# Minibinder changes against a MarR family regulator

The target is a DNA-binding MarR family transcriptional regulator from Microbacterium sp. AK009.

Target sequence: MTADSVSRAHTAGAVSGASQAQVEEALLNATPQAMTGALALVGIGTLVRKLLDERLGESGMSVRHLSVLGHVRGRPGMSMAELAQRIGITNQSMHTTVHQLLERGLIEPAGPLSRGRSSALRITPDGTHQLMQALNVVAEVDQIVNLDKHTTSAILDAAVRIAKR

Starting binder: MFLLEVVPPDSDEEFDEVYREAEERYDYVLSKNGRIYFYVPLSETAEEAVRFFREKYPSAKIKELL

All structures and binding effects here come from computation, not measurement.

## Phe for Asp27, Arg for Glu48

On this prediction, giving the binder phenylalanine in place of Asp27 and arginine in place of Glu48 would make binding weaker. The original residues only graze the target, Asp27 at Lys149 and Thr152, Glu48 at Arg73. Removing acids near positive charges might hurt, but the candidate has no reliable pose to check. The starting design remains the incumbent.

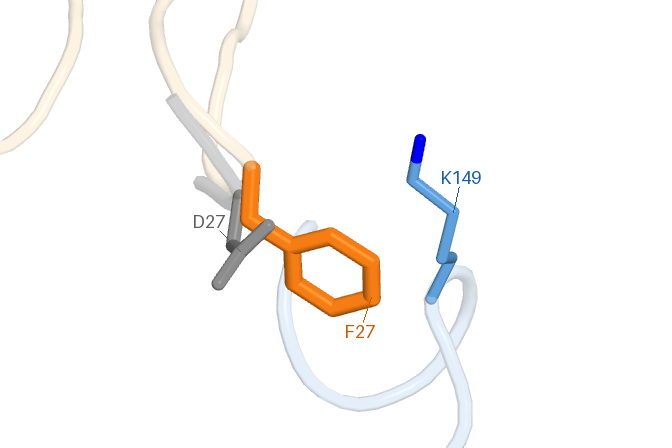
Phenylalanine in place of Asp27 near target Lys149, with the old side chain gray, the new one orange and target residues blue. The close-ups each come from a single predicted structure, whose polar contacts are dashed; the text goes by what most predictions agree on, which may be fewer bonds.

## Tyr for Leu42, Ala for Leu66

Introduce tyrosine in place of Leu42 and alanine in place of Leu66, and you get no real shift in predicted binding. Leu42 rests against target Leu66, Gly70 and Leu135; tyrosine also reaches Ser67, His71 and Leu131, hydrogen bonding to His71. Meanwhile, shortening the binder's own Leu66 loses packing on target Ala163 and a backbone hydrogen bond to Arg75. The effects may cancel, or both be small. Neither change is kept.

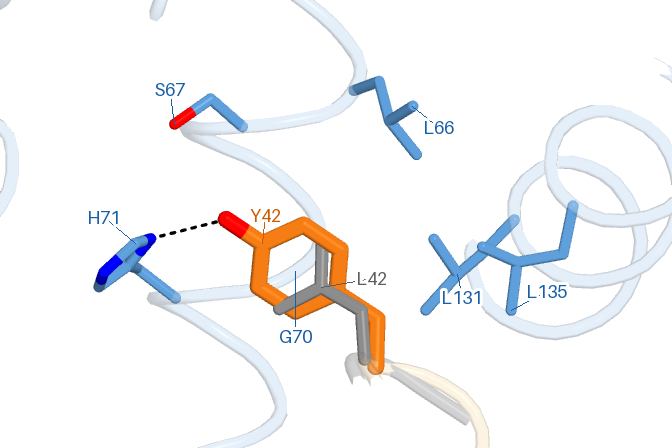
Tyrosine in place of Leu42 among target Leu66, Ser67, Gly70, His71, Leu131 and Leu135.

## Ile for Pro8, Phe for Leu42, Met for Glu44, Val for Ala46

Here isoleucine in place of Pro8, phenylalanine in place of Leu42, methionine in place of Glu44 and valine in place of Ala46 raise predicted binding greatly. Phe42 lies against target Ser67, Gly70, His71 and Leu135, a helical patch that plausibly suits a flat ring. Position 8 stays off the interface, Met44 only brushes it, and Val46 keeps the backbone hydrogen bond to target Gly74.

Elsewhere, binder Phe2 gains target Met78 and Arg86, and binder Met1 hydrogen bonds to His71. No single change can take the credit, especially as tyrosine made similar contacts without a gain. This candidate becomes the incumbent.

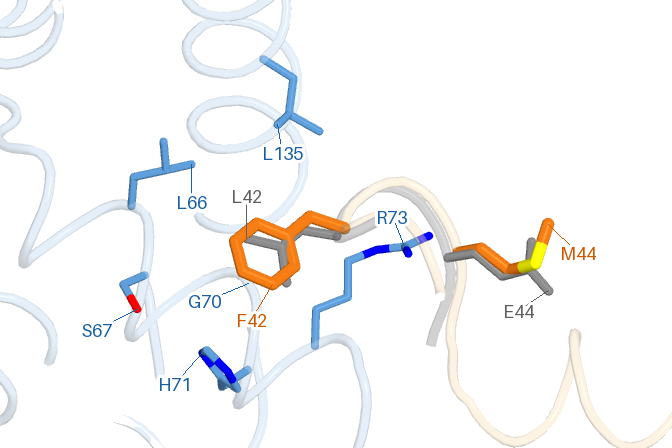
Phenylalanine in place of Leu42 and methionine in place of Glu44, with target Leu66, Ser67, Gly70, His71, Arg73 and Leu135.

## Ile for Tyr28, Ile for Tyr39

On this prediction, isoleucine in place of both Tyr28 and Tyr39 would make binding stronger. Position 28 shifts from target Thr152 to Leu156, which position 39 touches before and after, and binder Leu3 joins them. Compact aliphatic side chains may let the binder's sheet settle better against that leucine. Both changes carry forward.

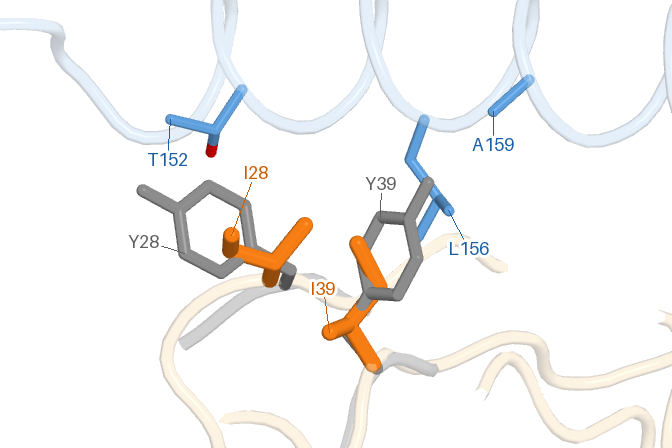
Isoleucine in place of Tyr28 and Tyr39, with target Thr152, Leu156 and Ala159.

## Gly for Asp10, Phe for Tyr26, Thr for Phe38

Introduce glycine in place of Asp10, phenylalanine in place of Tyr26 and threonine in place of Phe38, and the model gives an improvement in binding. The contacts hardly explain it. Position 10 stays clear of the target, while 26 and 38 still just skim its Lys149 and Leu156, respectively. Binder Ile28 picks up target Thr152, but binder Leu3 lets go of Leu156. This is the new incumbent.

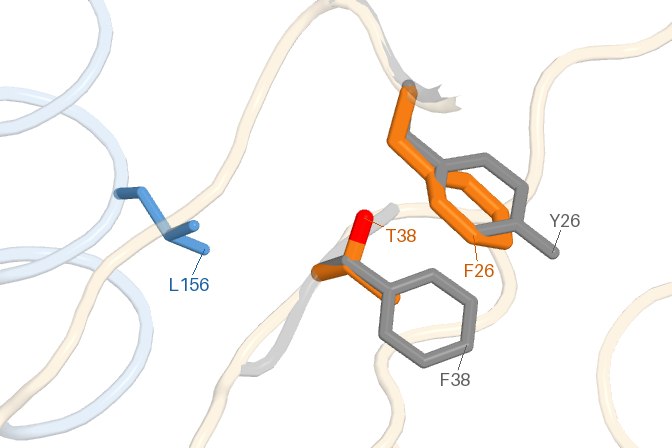
Phenylalanine in place of Tyr26 and threonine in place of Phe38, with target Leu156.

## Gly for Ile28, Ala for Leu66

Here glycine in place of Ile28 and alanine in place of Leu66 keep predicted binding steady. Packing on target Thr152 and Leu156 fades at position 28, and position 66 loses target Ala163 while keeping its backbone hydrogen bond to Arg86. Both side chains look dispensable, so the earlier gain probably did not rest on Ile28's packing. The incumbent stays.

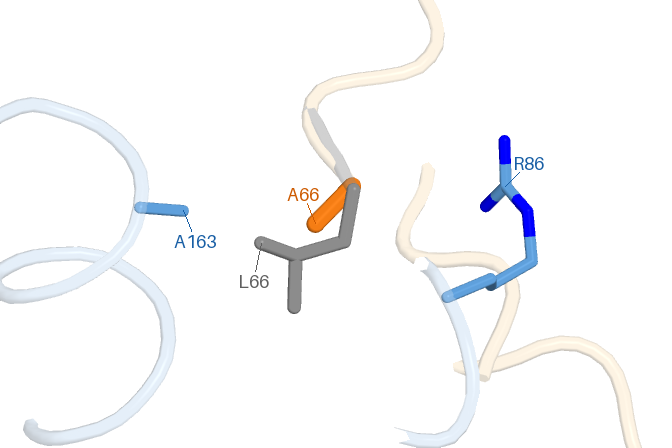
Alanine in place of binder Leu66, with target Arg86 and Ala163.

## Lys for Ser31, Ala for Leu66

On this prediction, lysine in place of Ser31 and alanine in place of Leu66 would leave binding about the same. Neither residue at 31 engages the target. Ala66 again gives up target Ala163 and keeps the bond to Arg86, which needs only backbone. Neither change is adopted.

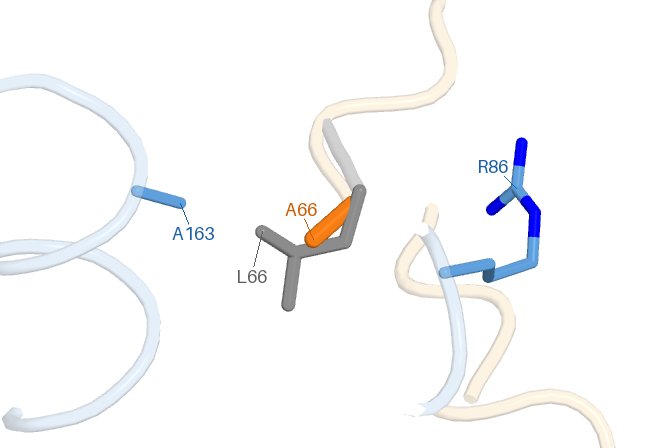
Alanine in place of binder Leu66 beside target Arg86 and Ala163.

## Thr for Phe2, Leu for Glu23, Ala for Ile28, Ile for Leu66

Introduce threonine in place of Phe2, leucine in place of Glu23, alanine in place of Ile28 and isoleucine in place of Leu66, and you get a decline in predicted binding. Phe2 spans target His71, Gly74, Arg75, Met78 and Arg86; threonine offers only a hydrogen bond to Arg75. That is the likeliest cost, since position 23 is peripheral and 28 has tolerated glycine. However, binder Ile66 and Met1 also lose their backbone bonds to target Arg86. The incumbent holds.

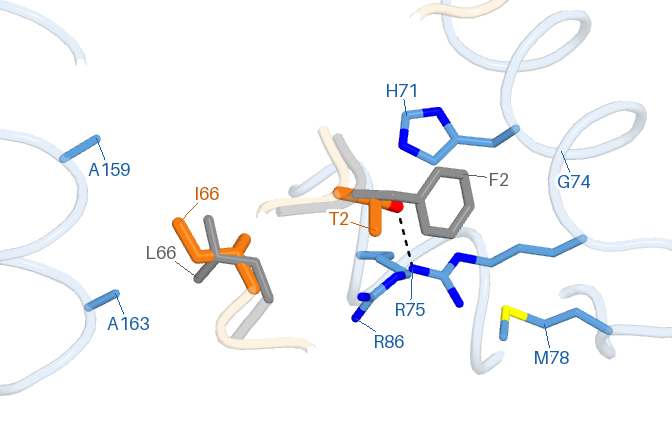
Threonine in place of Phe2 and isoleucine in place of Leu66, with target His71, Gly74, Arg75, Met78, Arg86, Ala159 and Ala163.

## Gly for Ser59, Ile for Lys61

Here glycine in place of Ser59 and isoleucine in place of Lys61 leave predicted binding level. Neither position has a lasting target contact before or after, and the incumbent stays.

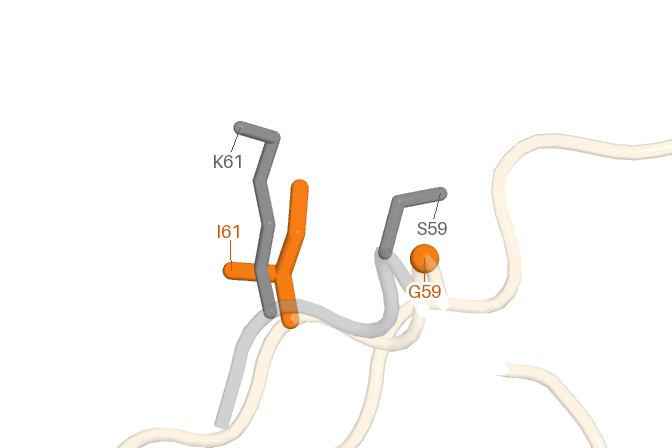
Glycine in place of Ser59 and isoleucine in place of Lys61, with no target residue close enough to draw.

## Val for Phe15, Lys for Arg25, Lys for Asp27

On this prediction, valine in place of Phe15, lysine in place of Arg25 and lysine in place of Asp27 would make binding essentially no different. Positions 15 and 25 stay off the interface. Lys27 forms a salt bridge with target Asp142, but a charge pair at the rim may barely repay the cost of shedding water. Nothing carries forward.

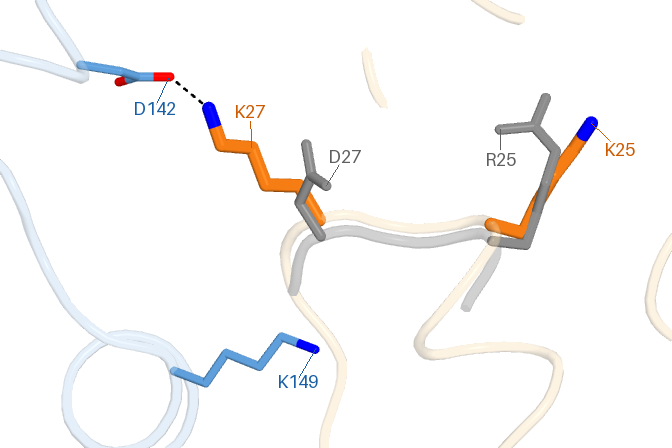
Lysine in place of Asp27 and Arg25, with target Asp142 and Lys149.

## Trp for Val29, Trp for Ser43, Tyr for Val46, Gln for Glu64

Introduce tryptophan in place of both Val29 and Ser43, tyrosine in place of Val46 and glutamine in place of Glu64, and you get a steep decline in predicted binding. Trp29 adds packing on target Lys149, Thr152 and Leu156, Tyr46 adds Arg75, and all three aromatics keep their backbone hydrogen bonds. But neutral Gln64 cannot form salt bridges with target Arg75 and Arg86, and binder Met1 loses its bonds to His71 and Arg86. Lost charge, crowding or both could be responsible. The incumbent stands.

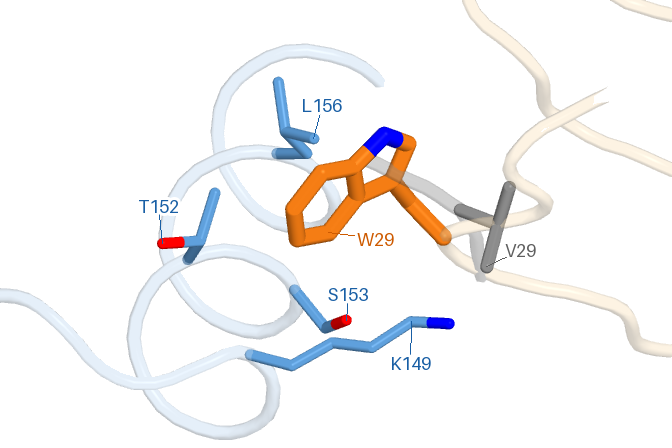
Tryptophan in place of Val29, with target Lys149, Thr152, Ser153 and Leu156.

## Tyr for Phe2, Pro for Asp27, Ala for Ile39, Met for Phe42

Here tyrosine in place of Phe2, proline in place of Asp27, alanine in place of Ile39 and methionine in place of Phe42 lower predicted binding. Tyr2 keeps the ring's contacts and adds a hydrogen bond to the backbone of target His71, while Pro27 loses only glancing contacts. Ala39 hardly reaches target Leu156, and Met42 gives up Ser67 and His71. Thinner packing at those two sites is a plausible cause. The candidate is dropped.

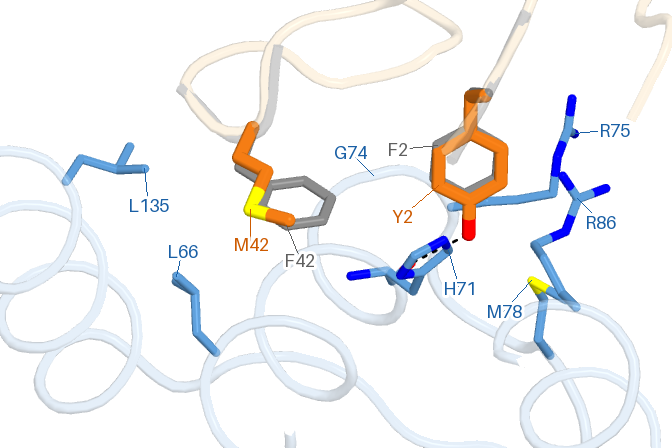
Methionine in place of Phe42 and tyrosine in place of Phe2, with target Leu66, His71, Gly74, Arg75, Met78, Arg86 and Leu135.

## Gly for Leu3, Val for Thr45, Asp for Glu64

On this prediction, glycine in place of Leu3, valine in place of Thr45 and aspartate in place of Glu64 would make binding much weaker. Gly3 leaves target Val160 without its leucine partner and may loosen the binder's first strand. Val45 largely withdraws from target Arg73 and Gly74. Asp64 keeps both salt bridges, so lost packing seems the better explanation. The incumbent remains.

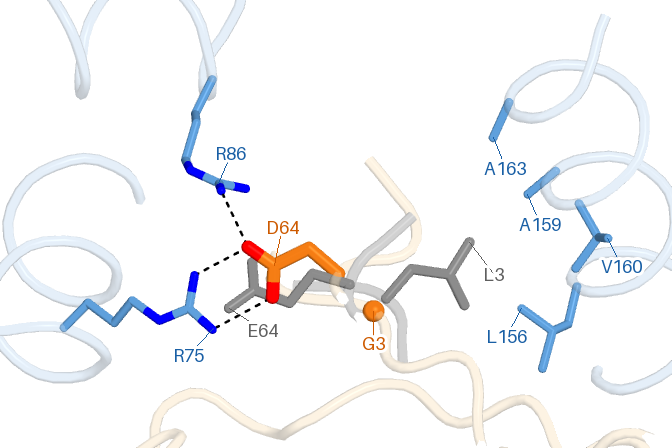
Aspartate in place of Glu64 and glycine in place of Leu3, with target Arg75, Arg86, Leu156, Ala159, Val160 and Ala163.

## Val for Phe2, Gly for Glu5, Val for Leu30, Ser for Val46

Introduce valine in place of Phe2, glycine in place of Glu5, valine in place of Leu30 and serine in place of Val46, and predicted binding falls sharply. The changes remove the Phe2 ring and the acid paired with target Lys164, and shorten the side chain lying on target Leu156 and Asp157. With no trustworthy pose, their effects cannot be separated. None is kept.

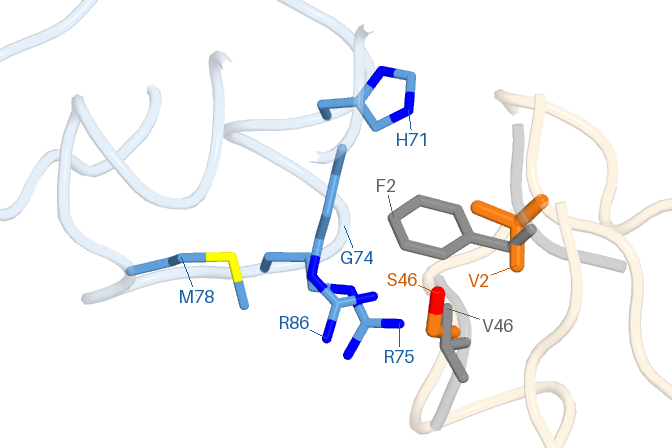
Valine in place of Phe2 and serine in place of Val46, with target His71, Gly74, Arg75, Met78 and Arg86.

## Asn for Asp27, Glu for Phe42, Ala for Met44, Arg for Glu64

Here asparagine in place of Asp27, glutamate in place of Phe42, alanine in place of Met44 and arginine in place of Glu64 lower predicted binding drastically. Positions 27 and 44 have little contact to lose. Glu42 puts a charge on a largely nonpolar target patch and holds only Leu135. Arg64 pairs with target Glu82 but crowds the like charges of Arg75 and Arg86. Both mismatches probably contribute, and the incumbent stays.

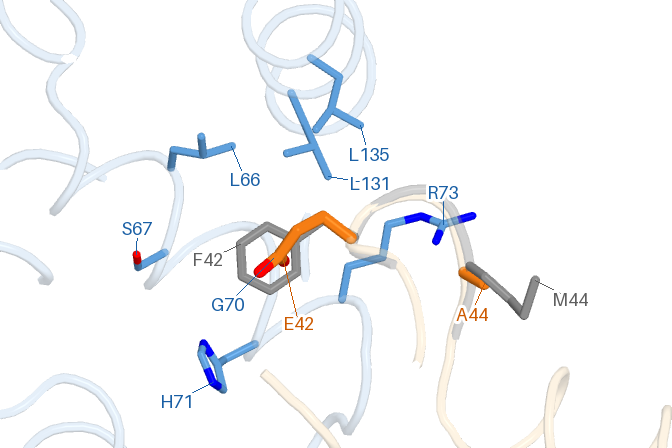
Glutamate in place of Phe42 and alanine in place of Met44, with target Leu66, Ser67, Gly70, His71, Arg73, Leu131 and Leu135.

## Leu for Ile28, Trp for Tyr37, Lys for Glu64

On this prediction, leucine in place of Ile28, tryptophan in place of Tyr37 and lysine in place of Glu64 would make binding weaker. Tyr37 lies along target Leu156, Val160 and Lys164, hydrogen bonding to the lysine; tryptophan retains only Val160. Lys64 abandons both target arginines. Either loss seems more important than Leu28 slipping off target Leu156. The candidate is set aside.

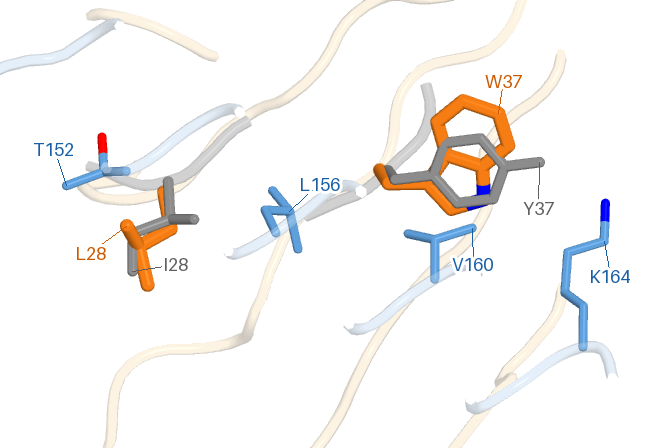
Tryptophan in place of Tyr37 and leucine in place of Ile28, with target Thr152, Leu156, Val160 and Lys164.

## Lys for Asp27, Leu for Lys56

Introduce lysine in place of Asp27 and leucine in place of Lys56, and you get no appreciable shift in predicted binding. Position 56 stays away from the target. This time Lys27 merely brushes target Thr152, suggesting that its earlier salt bridge is optional. The incumbent is unchanged.

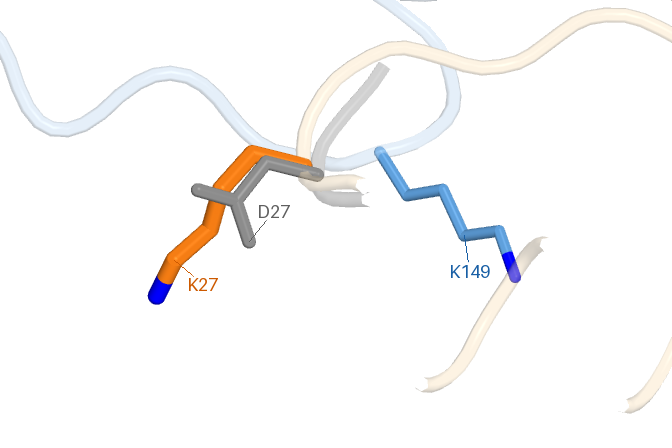
Lysine in place of Asp27 near target Lys149.

## Phe for Leu3, Pro for Glu5, Asp for Glu64, Val for Leu65

Here phenylalanine in place of Leu3, proline in place of Glu5, aspartate in place of Glu64 and valine in place of Leu65 lower predicted binding substantially. The pose shifts: Phe3 leaves target Val160 for His71, Gly74 and Arg75, while binder Phe2 loses the first two. Pro5 drops the salt bridge to target Lys164, and Val65 loses Ala163 and Lys164. Asp64's surviving salt bridges apparently cannot compensate. The incumbent stays.

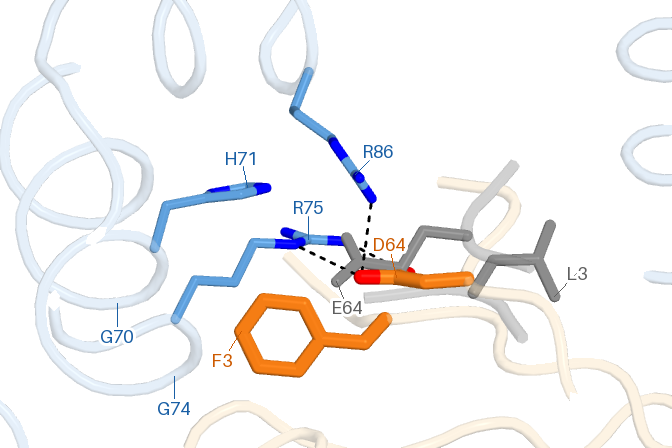
Phenylalanine in place of Leu3 and aspartate in place of Glu64, with the old binder laid onto the new pose beside target Gly70, His71, Gly74, Arg75 and Arg86.

## What this target wants

The best design carries Ile8, Gly10, Phe26, Ile28, Thr38, Ile39, Phe42, Met44 and Val46. It has a confidently modelled interface and is predicted to bind far better than the start.

Final binder: MFLLEVVIPGSDEEFDEVYREAEERFDIVLSKNGRIYTIVPFSMTVEEAVRFFREKYPSAKIKELL

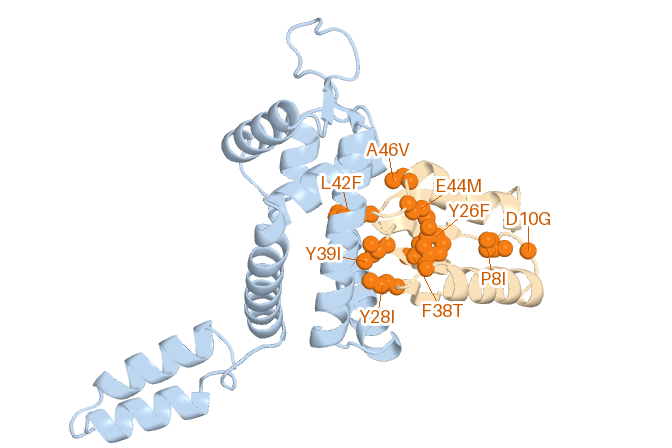
The final complex, with the target pale blue, the binder pale orange and side chains that differ from the start as orange spheres.

Because the changes came in groups, individual preferences are inferences. The predictions favor aromatic rings at binder positions 2 and 42, covering the target surface around His71 and reaching Met78 and Leu135, respectively. Between them, binder Ser43 and Val46 supply backbone hydrogen bonds to target Arg73 and Gly74, and Thr45 packs alongside.

Along the target helix bearing Leu156, Val160 and Lys164, they favor aliphatic side chains at binder positions 3, 30, 39 and 65, tyrosine at 37 and glutamate at 5. Glutamate also suits binder position 64, facing target Arg75 and Arg86; every candidate replacing it fares worse, even with aspartate.

The predictions argue against shrinking the main hydrophobic side chains, putting a charge at 42, placing a positive residue at 64, or piling on bulky aromatics just to add contacts. Binder positions 28 and 66 tolerate small residues, and 27 tolerates lysine, with no predicted gain.